# Mutating a Minibinder Against Phosphohistidine Phosphatase SixA

The target is phosphohistidine phosphatase SixA from *Megasphaera*.

Target sequence: MFQNFNIWKRGYMRIFIMRHGEATAATLDTADRQRGLSATGIQQAKQVGRLLEQYLKRESIRLWASPYKRSIETVAYLRTALPLALVGVHEAIATGNREKIERELLGASTEENVCIVGHIPYVNQWVQQWSGITLPFEPADMAVLTYLKKGDRAKGNMQLSVYISNGGCRWLLGKNI

Starting binder: MFEIKEVAKQTVSVDGFSVTVTGLEVKDKDADSKISNTMIVYEPNENGKLKPTYDPKTGKLTLTPVKQ

The predicted pose of the binder on its target:
């Protein structure tokens, strides 16, 4: 019996890489892991969720959080608009263990859409490693990478297909090369 | 109540393929928030894709069609 047979019925996987929403300021009485989302962070997560709902339509998605409160809360508010979302928590998202992410969240996935709500600098590094692209990751920024089935899982083989900027990114179509 | 608006749509056709880039904006009509997200969407295809290049000096994302 072949493992992961039929995992990608459409022949590709989409990987949604998001930095958690804006967190409350650090205080002397609050452990870093316990810092939750600010009011702005909550609104950011809800708005990104609405954009993803439009993009995904009725497709399911797996949402992974780190064990940090700000990541968990970001996922919770994304789910307001994503009724089919499955939720998980994984320590590697907080520690930046890319090999575990690749093996346990991407390679082992039964879902065609996988989202990881993580932290800088790791989200920036993962997108660079997988796509060759350097992007800023302000709170709640997201990059979506398309990964094709043909076993071309090598670094740099994923293509950016969606970019959500919370800072009002300017964009333009360039000339052919 | 969140409102999603298409704020830009551009199509480029190069060497037998076509790529459409759509910009979306979401706002909460009922909130005092000034948060506005810009979503840039395009689908990859086997005949070509967009190469994004981000310039941190200008805050510009340039999408350049390239062949695979």
């Amino acid at each position: 019996m072949f493992q992961n047979f039929n995992i990608w019925k459409r022949g590709y996987m989409r990987i949604f890489i998001m930095r958690h929403g804006e967190a409350t300021a650090a205080t002397l009485d609050t452990a870093d892991r316990q810092r939750g989302l600010s009011a702005t962070g909550i609104q950011q997560a809800k708005q990104v969720g609405r954009l993803l709902e439009q993009y995904l339509k009725r497709e399911s998605i797996r949402l992974w959080a780190s064990p940090y409160k700000r990541s968990i809360e970001t996922v919770a508010y994304l789910r307001t608009a994503l009724p089919l979302a499955l939720v998980g928590v994984h320590e590697a998202i907080a520690t930046g263990n890319r090999e575990k992410i690749e093996r346990e969240l991407l390679g082992a996935s039964t879902e065609e859409n996988v989202c990881i709500v993580g932290h800088i600098p790791y989200v920036n590094q993962w997108v660079q490693q997988w796509s060759g692209i350097t992007l800023p990751f302000e709170p709640a920024d997201m990059a979506v990478l398309t990964y094709l089935k043909k076993g071309d899982r090598a670094k740099g083989n994923m293509q950016l297909s969606v970019y959500i900027s919370n800072g009002g990114c300017r964009w333009l179509l360039g000339k052919n090369i | 109540m969140f409102e999603i608006k298409e704020v830009a749509k551009q199509t480029v056709s190069v060497d037998g393929f076509s790529v459409t880039v759509t910009g979306l904006e979401v706002k909460d009509k009922d909130a005092d928030s000034k948060i506005s997200n810009t979503m840039i969407v395009y689908e990859p295809n086997e005949n070509g894709k967009l190469k994004p290049t981000y310039d941190p000096k200008t805050g510009k994302l340039t999408l350049t069609p390239v062949k695979q």

All structures and binding outcomes here are computed, not measured.

## Round 1

Problem: Does Y42V+L63V+T64K make the binder stick better?

Solution: No, predicted binding is far worse, so the start stays. Binder Y42 originally lies against target L160 and S161, while binder L63 pairs its backbone with target L172 and G174. The variant cannot be placed reliably. Valine may be too small at 42, but that mutation is not tested alone.

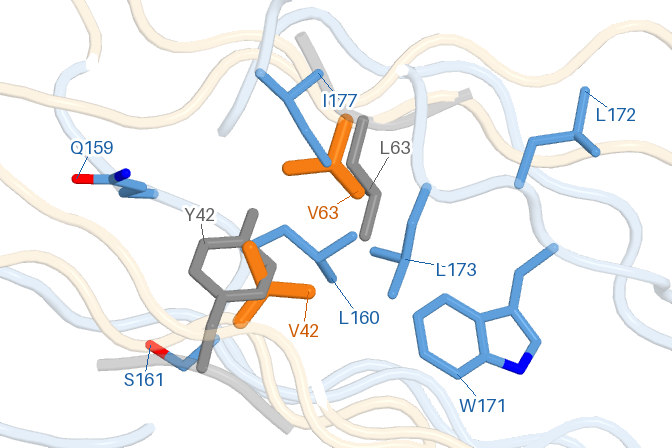
Y42V and L63V, with old side chains gray, new ones orange, and target residues including L160, S161 and L172 blue. Here and below, any dashes link polar atoms that lie close in one sampled model; the discussion ignores those that don't recur across predictions.

## Round 2

Problem: After A31V+P52M+Q68T, how well does the design bind?

Solution: Far less well than the start, the prediction says, and no convincing complex forms. Of the original residues, only binder P52 makes steady contact, with target I133 and L160. A long, flexible methionine may fit poorly there.

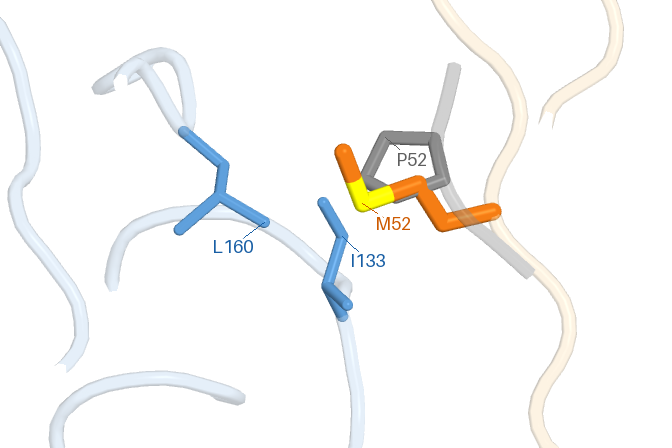
P52M beside target I133 and L160.

## Round 3

Problem: What does F2L+S36N+L50E do to target engagement?

Solution: Predicted engagement is much weaker than the start's, with no dependable pose. Binder F2 originally rests on the target helix from Q43 to R50, and binder L50 on target L173. Putting a charged glutamate against that leucine is one plausible cost.

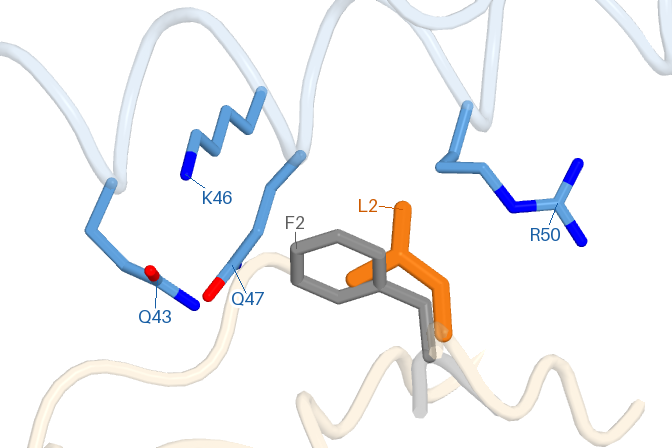
F2L overlaid on the earlier pose, near target Q43, K46, Q47 and R50.

## Round 4

Problem: Does F2L+I35N+L63V bind more tightly than the start?

Solution: No, it is predicted to bind far less tightly, and its placement is uncertain. Binder loop residue I35 originally nestles against target T40, Q43, Q44 and Q47. Polar asparagine may cover that helical surface less well.

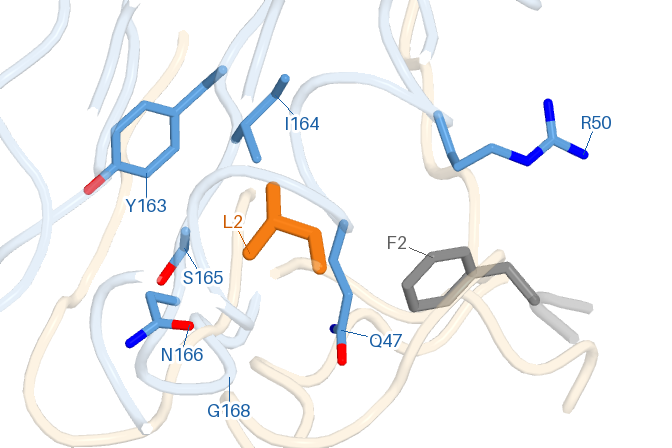
F2L overlaid on the earlier pose, with target residues including Q47 and R50.

## Round 5

Problem: What consequence does A8V+T38N+L61W have for binding?

Solution: Computed binding becomes much weaker, leaving no trustworthy structure. In the start, binder A8 touches target W171, and binder T38 and L61 make backbone hydrogen bonds to the target. Tryptophan may be too bulky where that leucine meets target Y163.

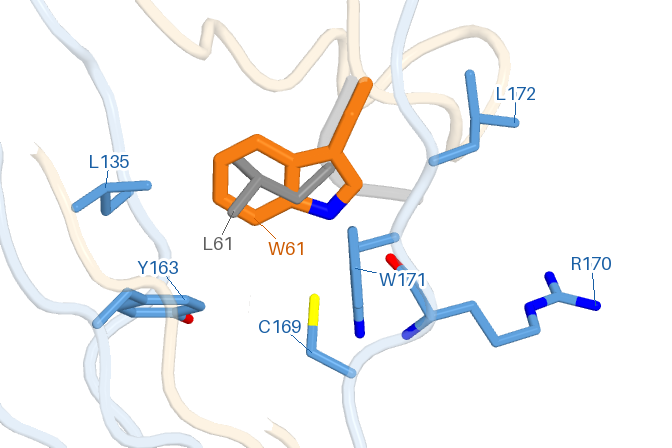
L61W overlaid on the earlier pose, near target Y163, R170 and L172.

## Round 6

Problem: Does L63V+T64E+P65W help the binder stick?

Solution: No, predicted binding is far worse, and the start remains the best design so far. Binder T64 and P65 only graze target G174 to N176 beforehand. The mutations might disturb the neighboring backbone pairing, but there is no reliable pose to check.

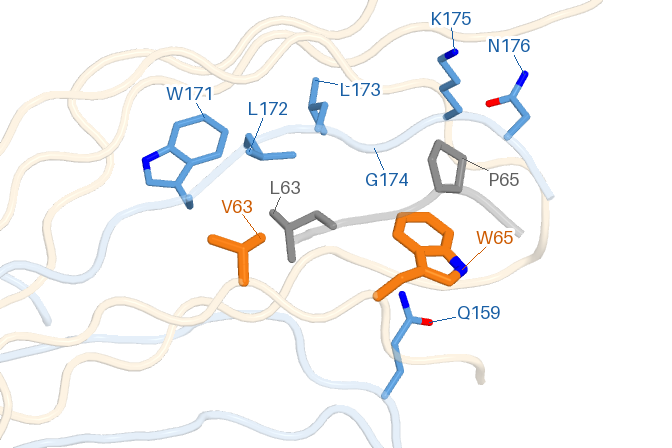
L63V and P65W overlaid on the earlier pose, along target W171 to N176.

## Round 7

Problem: How well does the design bind after F2L+G23A+I40F?

Solution: Better, by prediction, so this becomes the best design so far. Binder F40 keeps the backbone bond to target Y163. Where isoleucine touched only target W171, the ring reaches Y163 and C169 through L172, suggesting that this patch suits a broad, nonpolar side chain.

The pose also shifts. Binder L2 settles against target R50, L51 and Q54, and binder D28 gains a salt bridge to target R50. Binder I4 leaves target R50 and Q54, and binder A23 makes no steady contact. No single mutation can claim the gain.

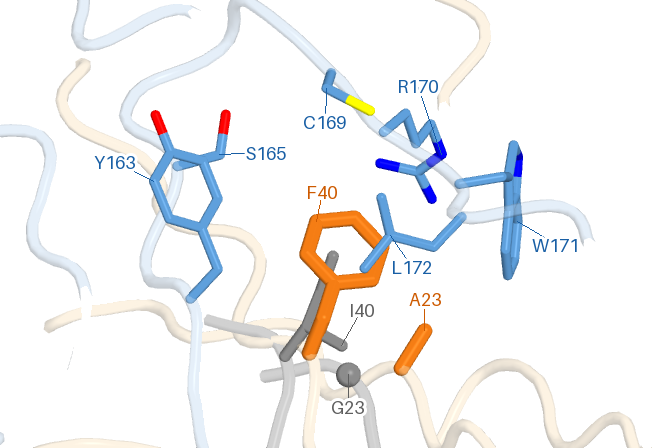
I40F and G23A, with target Y163, S165 and C169 to L172.

## Round 8

Problem: How does Q10L+I35K+G48A affect engagement?

Solution: Predicted engagement is weaker than in round 7. Binder I35 lay against target Q43 and Q44, whereas lysine finds no steady partner, perhaps preferring water. The pose moves, and binder L2 and V26 lose target L51. Binder positions 10 and 48 had little contact to lose.

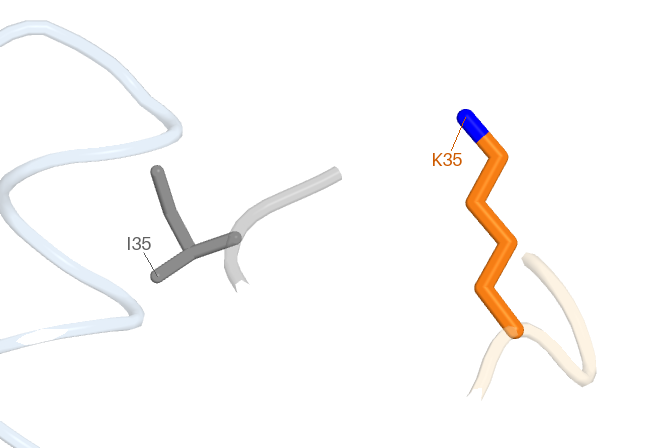
I35K with the old binder overlaid on the new pose, and no target residue close enough to draw.

## Round 9

Problem: Does L24Y+T38P+F40Y bind more tightly than the best design so far?

Solution: No, less tightly in the prediction. Binder T38 loses its backbone bond to target S165, plausibly because proline has no amide hydrogen to donate. Binder Y40 now pairs with target S165 instead of Y163, suggesting a slipped strand. New hydrogen bonds from binder Y24 to the backbone of target M1 and Q3 apparently do not compensate.

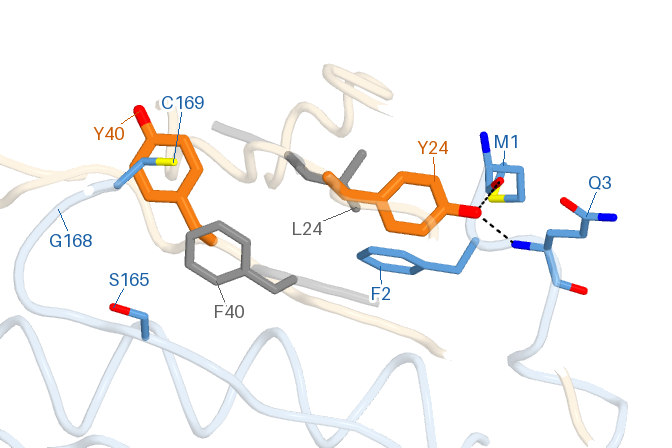
F40Y and L24Y with the old binder overlaid on the new pose, near target M1, Q3 and S165.

## Round 10

Problem: What happens to binding with Q10I+D28E+F40D?

Solution: Modelled binding becomes far weaker than in round 7, with no credible pose. Aspartate replaces the ring lying against target Y163 and W171 with a small, charged group, a likely penalty. D28E keeps its charge but could alter the salt bridge to target R50.

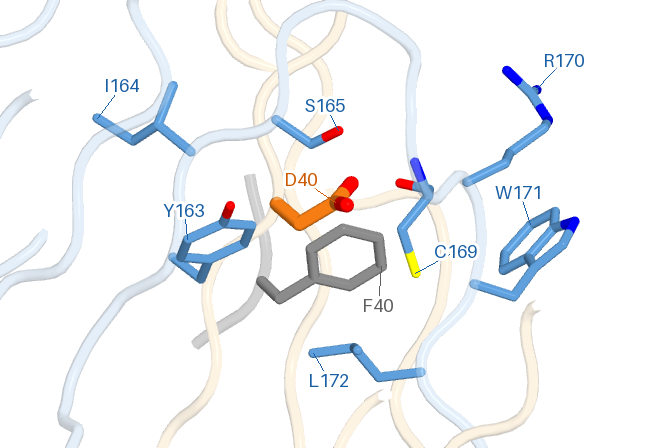
F40D overlaid on the earlier pose, near target Y163, C169 and W171.

## Round 11

Problem: Does T38Q+Y42P+K49Y improve the binder's grip?

Solution: No, predicted binding is far worse than in round 7, and the arrangement is unresolved. Binder T38 and Y42 previously paired their backbones with target S165 and S161, while binder K49 touched target L148. Proline may break that strand pairing.

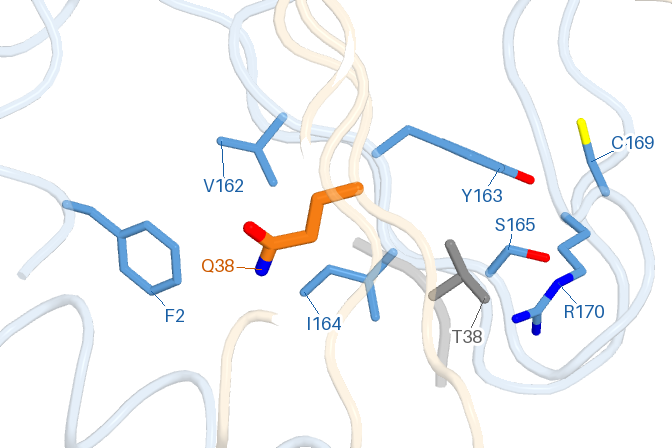
T38Q overlaid on the earlier pose, beside target V162 to S165.

## Round 12

Problem: After A8L+L24M+V41T, how well does the design bind?

Solution: Less well than the best design so far, according to the prediction. Binder position 24 loses target F2, and position 41 loses target F5 and I7. Threonine resembles valine in shape, so its hydroxyl may be what suits this oily patch poorly. Binder position 8 has no steady contact either way.

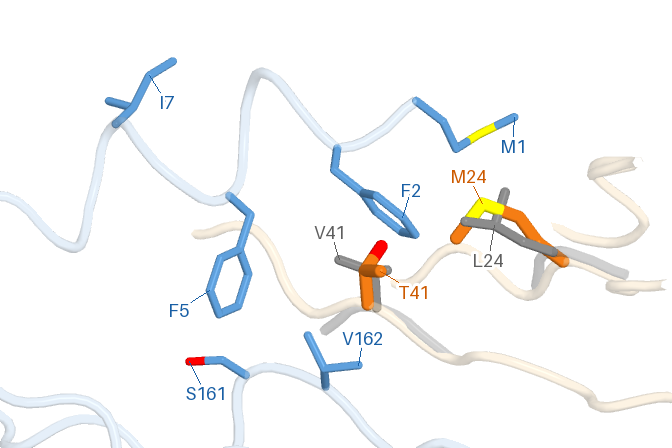
V41T and L24M, with target residues including F2, F5 and I7.

## Round 13

Problem: What does V7L+Q10K+I35F mean for engagement?

Solution: Computed engagement is much weaker than in round 7. Binder position 35 keeps target Q43 but loses Q44, and binder L7 and K10 make no steady contact. These modest changes do not explain so large a drop.

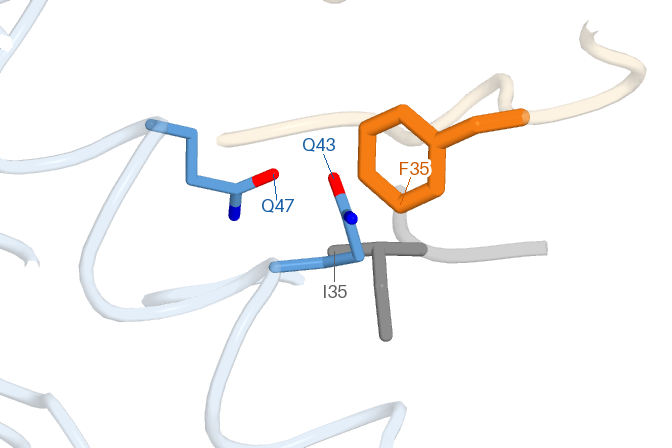
I35F with the old binder overlaid on the new pose, near target Q43 and Q47.

## Round 14

Problem: Is V21A+F40L+L50I a tighter binder than the best design so far?

Solution: No, it is predicted to bind far less tightly, so round 7's design stays. Binder V21 and F40 both touched target L172, and shrinking them together may leave a gap. Without a reliable structure, that remains a guess.

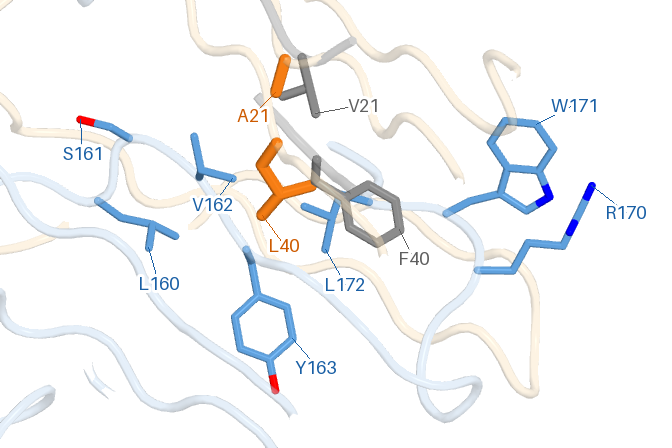
F40L and V21A overlaid on the earlier pose, near target Y163, W171 and L172.

## Round 15

Problem: What effect does Q10A+Y42F+P52V have on binding?

Solution: Predicted binding becomes much stronger, and all three mutations carry forward. Without its hydroxyl, the ring at binder position 42 keeps target L160 and S161 and trades L172 for V162 and Y163. Binder V52 still touches target I133 and adds a backbone bond to T134, plausibly using the amide hydrogen that proline lacks. Binder A10 has no steady contact. Both packing and pairing may contribute.

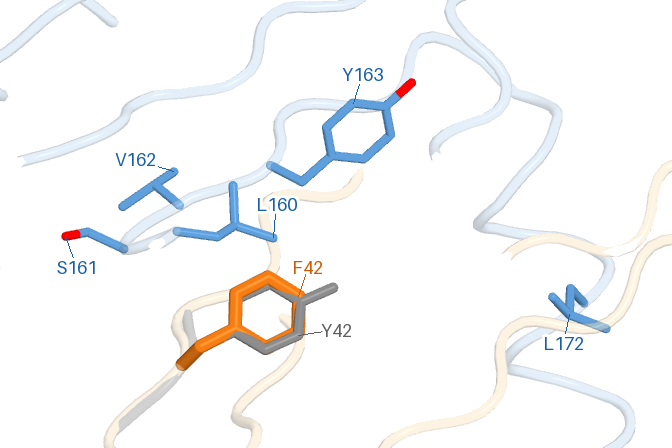
Y42F beside target L160 to Y163 and L172.

## Round 16

Problem: Does V26M+I35L+F42L make the binder stick better?

Solution: No, predicted binding is far worse, so round 15's design stays. Binder L42 pairs with target Y163 instead of S161, and binder F40 moves along to target S165. Binder M26 loses target L51, and binder L35 leaves the helix. The ring at 42 may help keep the strands aligned.

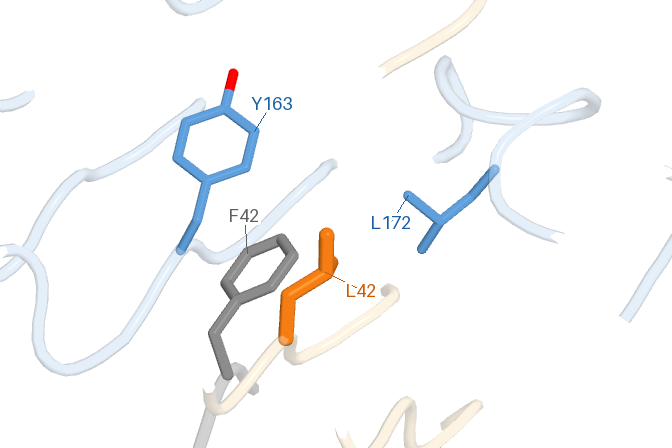
F42L with the old binder overlaid on the new pose, near target Y163 and L172.

## Round 17

Problem: How well does the design bind after A10Q+L50I+L63V?

Solution: Better than round 15's, by prediction, and the mutations are kept. Binder L50 only brushed target Q159, whereas I50 rests against it and adds a hydrogen bond from its backbone. Binder Q10 and V63 merely graze target L173 and L172. L50I and L63V both appeared in much poorer variants, so their companions or the surrounding sequence probably mattered.

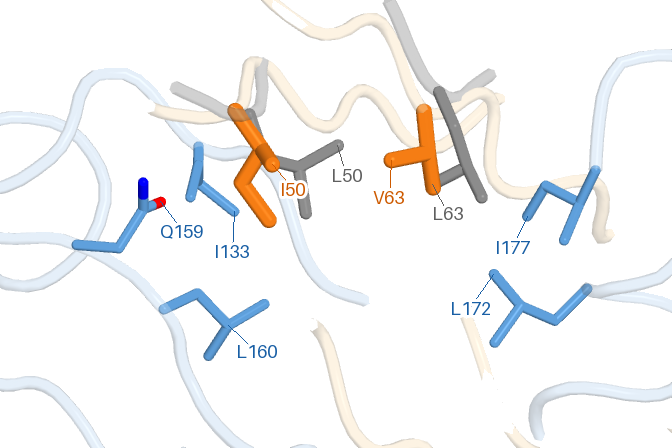
L50I and L63V, with target residues including Q159 and L172.

## The best design overall

Round 17's design is predicted to bind far better than the start and carries F2L+G23A+I40F+Y42F+L50I+P52V+L63V.

Final sequence: MLEIKEVAKQTVSVDGFSVTVTALEVKDKDADSKISNTMFVFEPNENGKIKVTYDPKTGKLTVTPVKQ

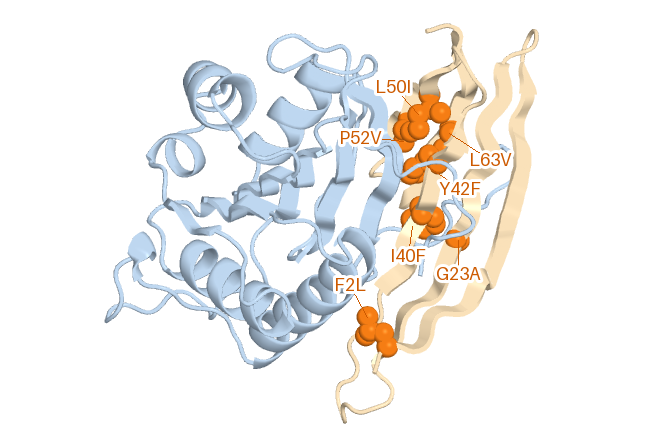
The final complex, with the target pale blue, the binder pale orange and side chains that differ from the start as orange spheres.

## What this target wants

The predictions favor a binder strand whose positions 38, 40 and 42 pair with target S165, Y163 and S161. They prefer phenylalanine at 40 and 42, with nonpolar binder M39 against target L51, V162 and I164, and binder V41 against target F5 and I7.

Along the target helix, the favored design uses aliphatic L2, V26 and I35, with polar N37 bonding to target Q47 and acidic D28 to target R50. Branched binder I50 and V52 add packing and backbone hydrogen bonds around target Q159, I133 and T134.

Because mutations came in groups, the cautions are inferences. The predictions disfavor proline in the pairing strand, replacing either central phenylalanine or binder I35, and a polar residue at 41.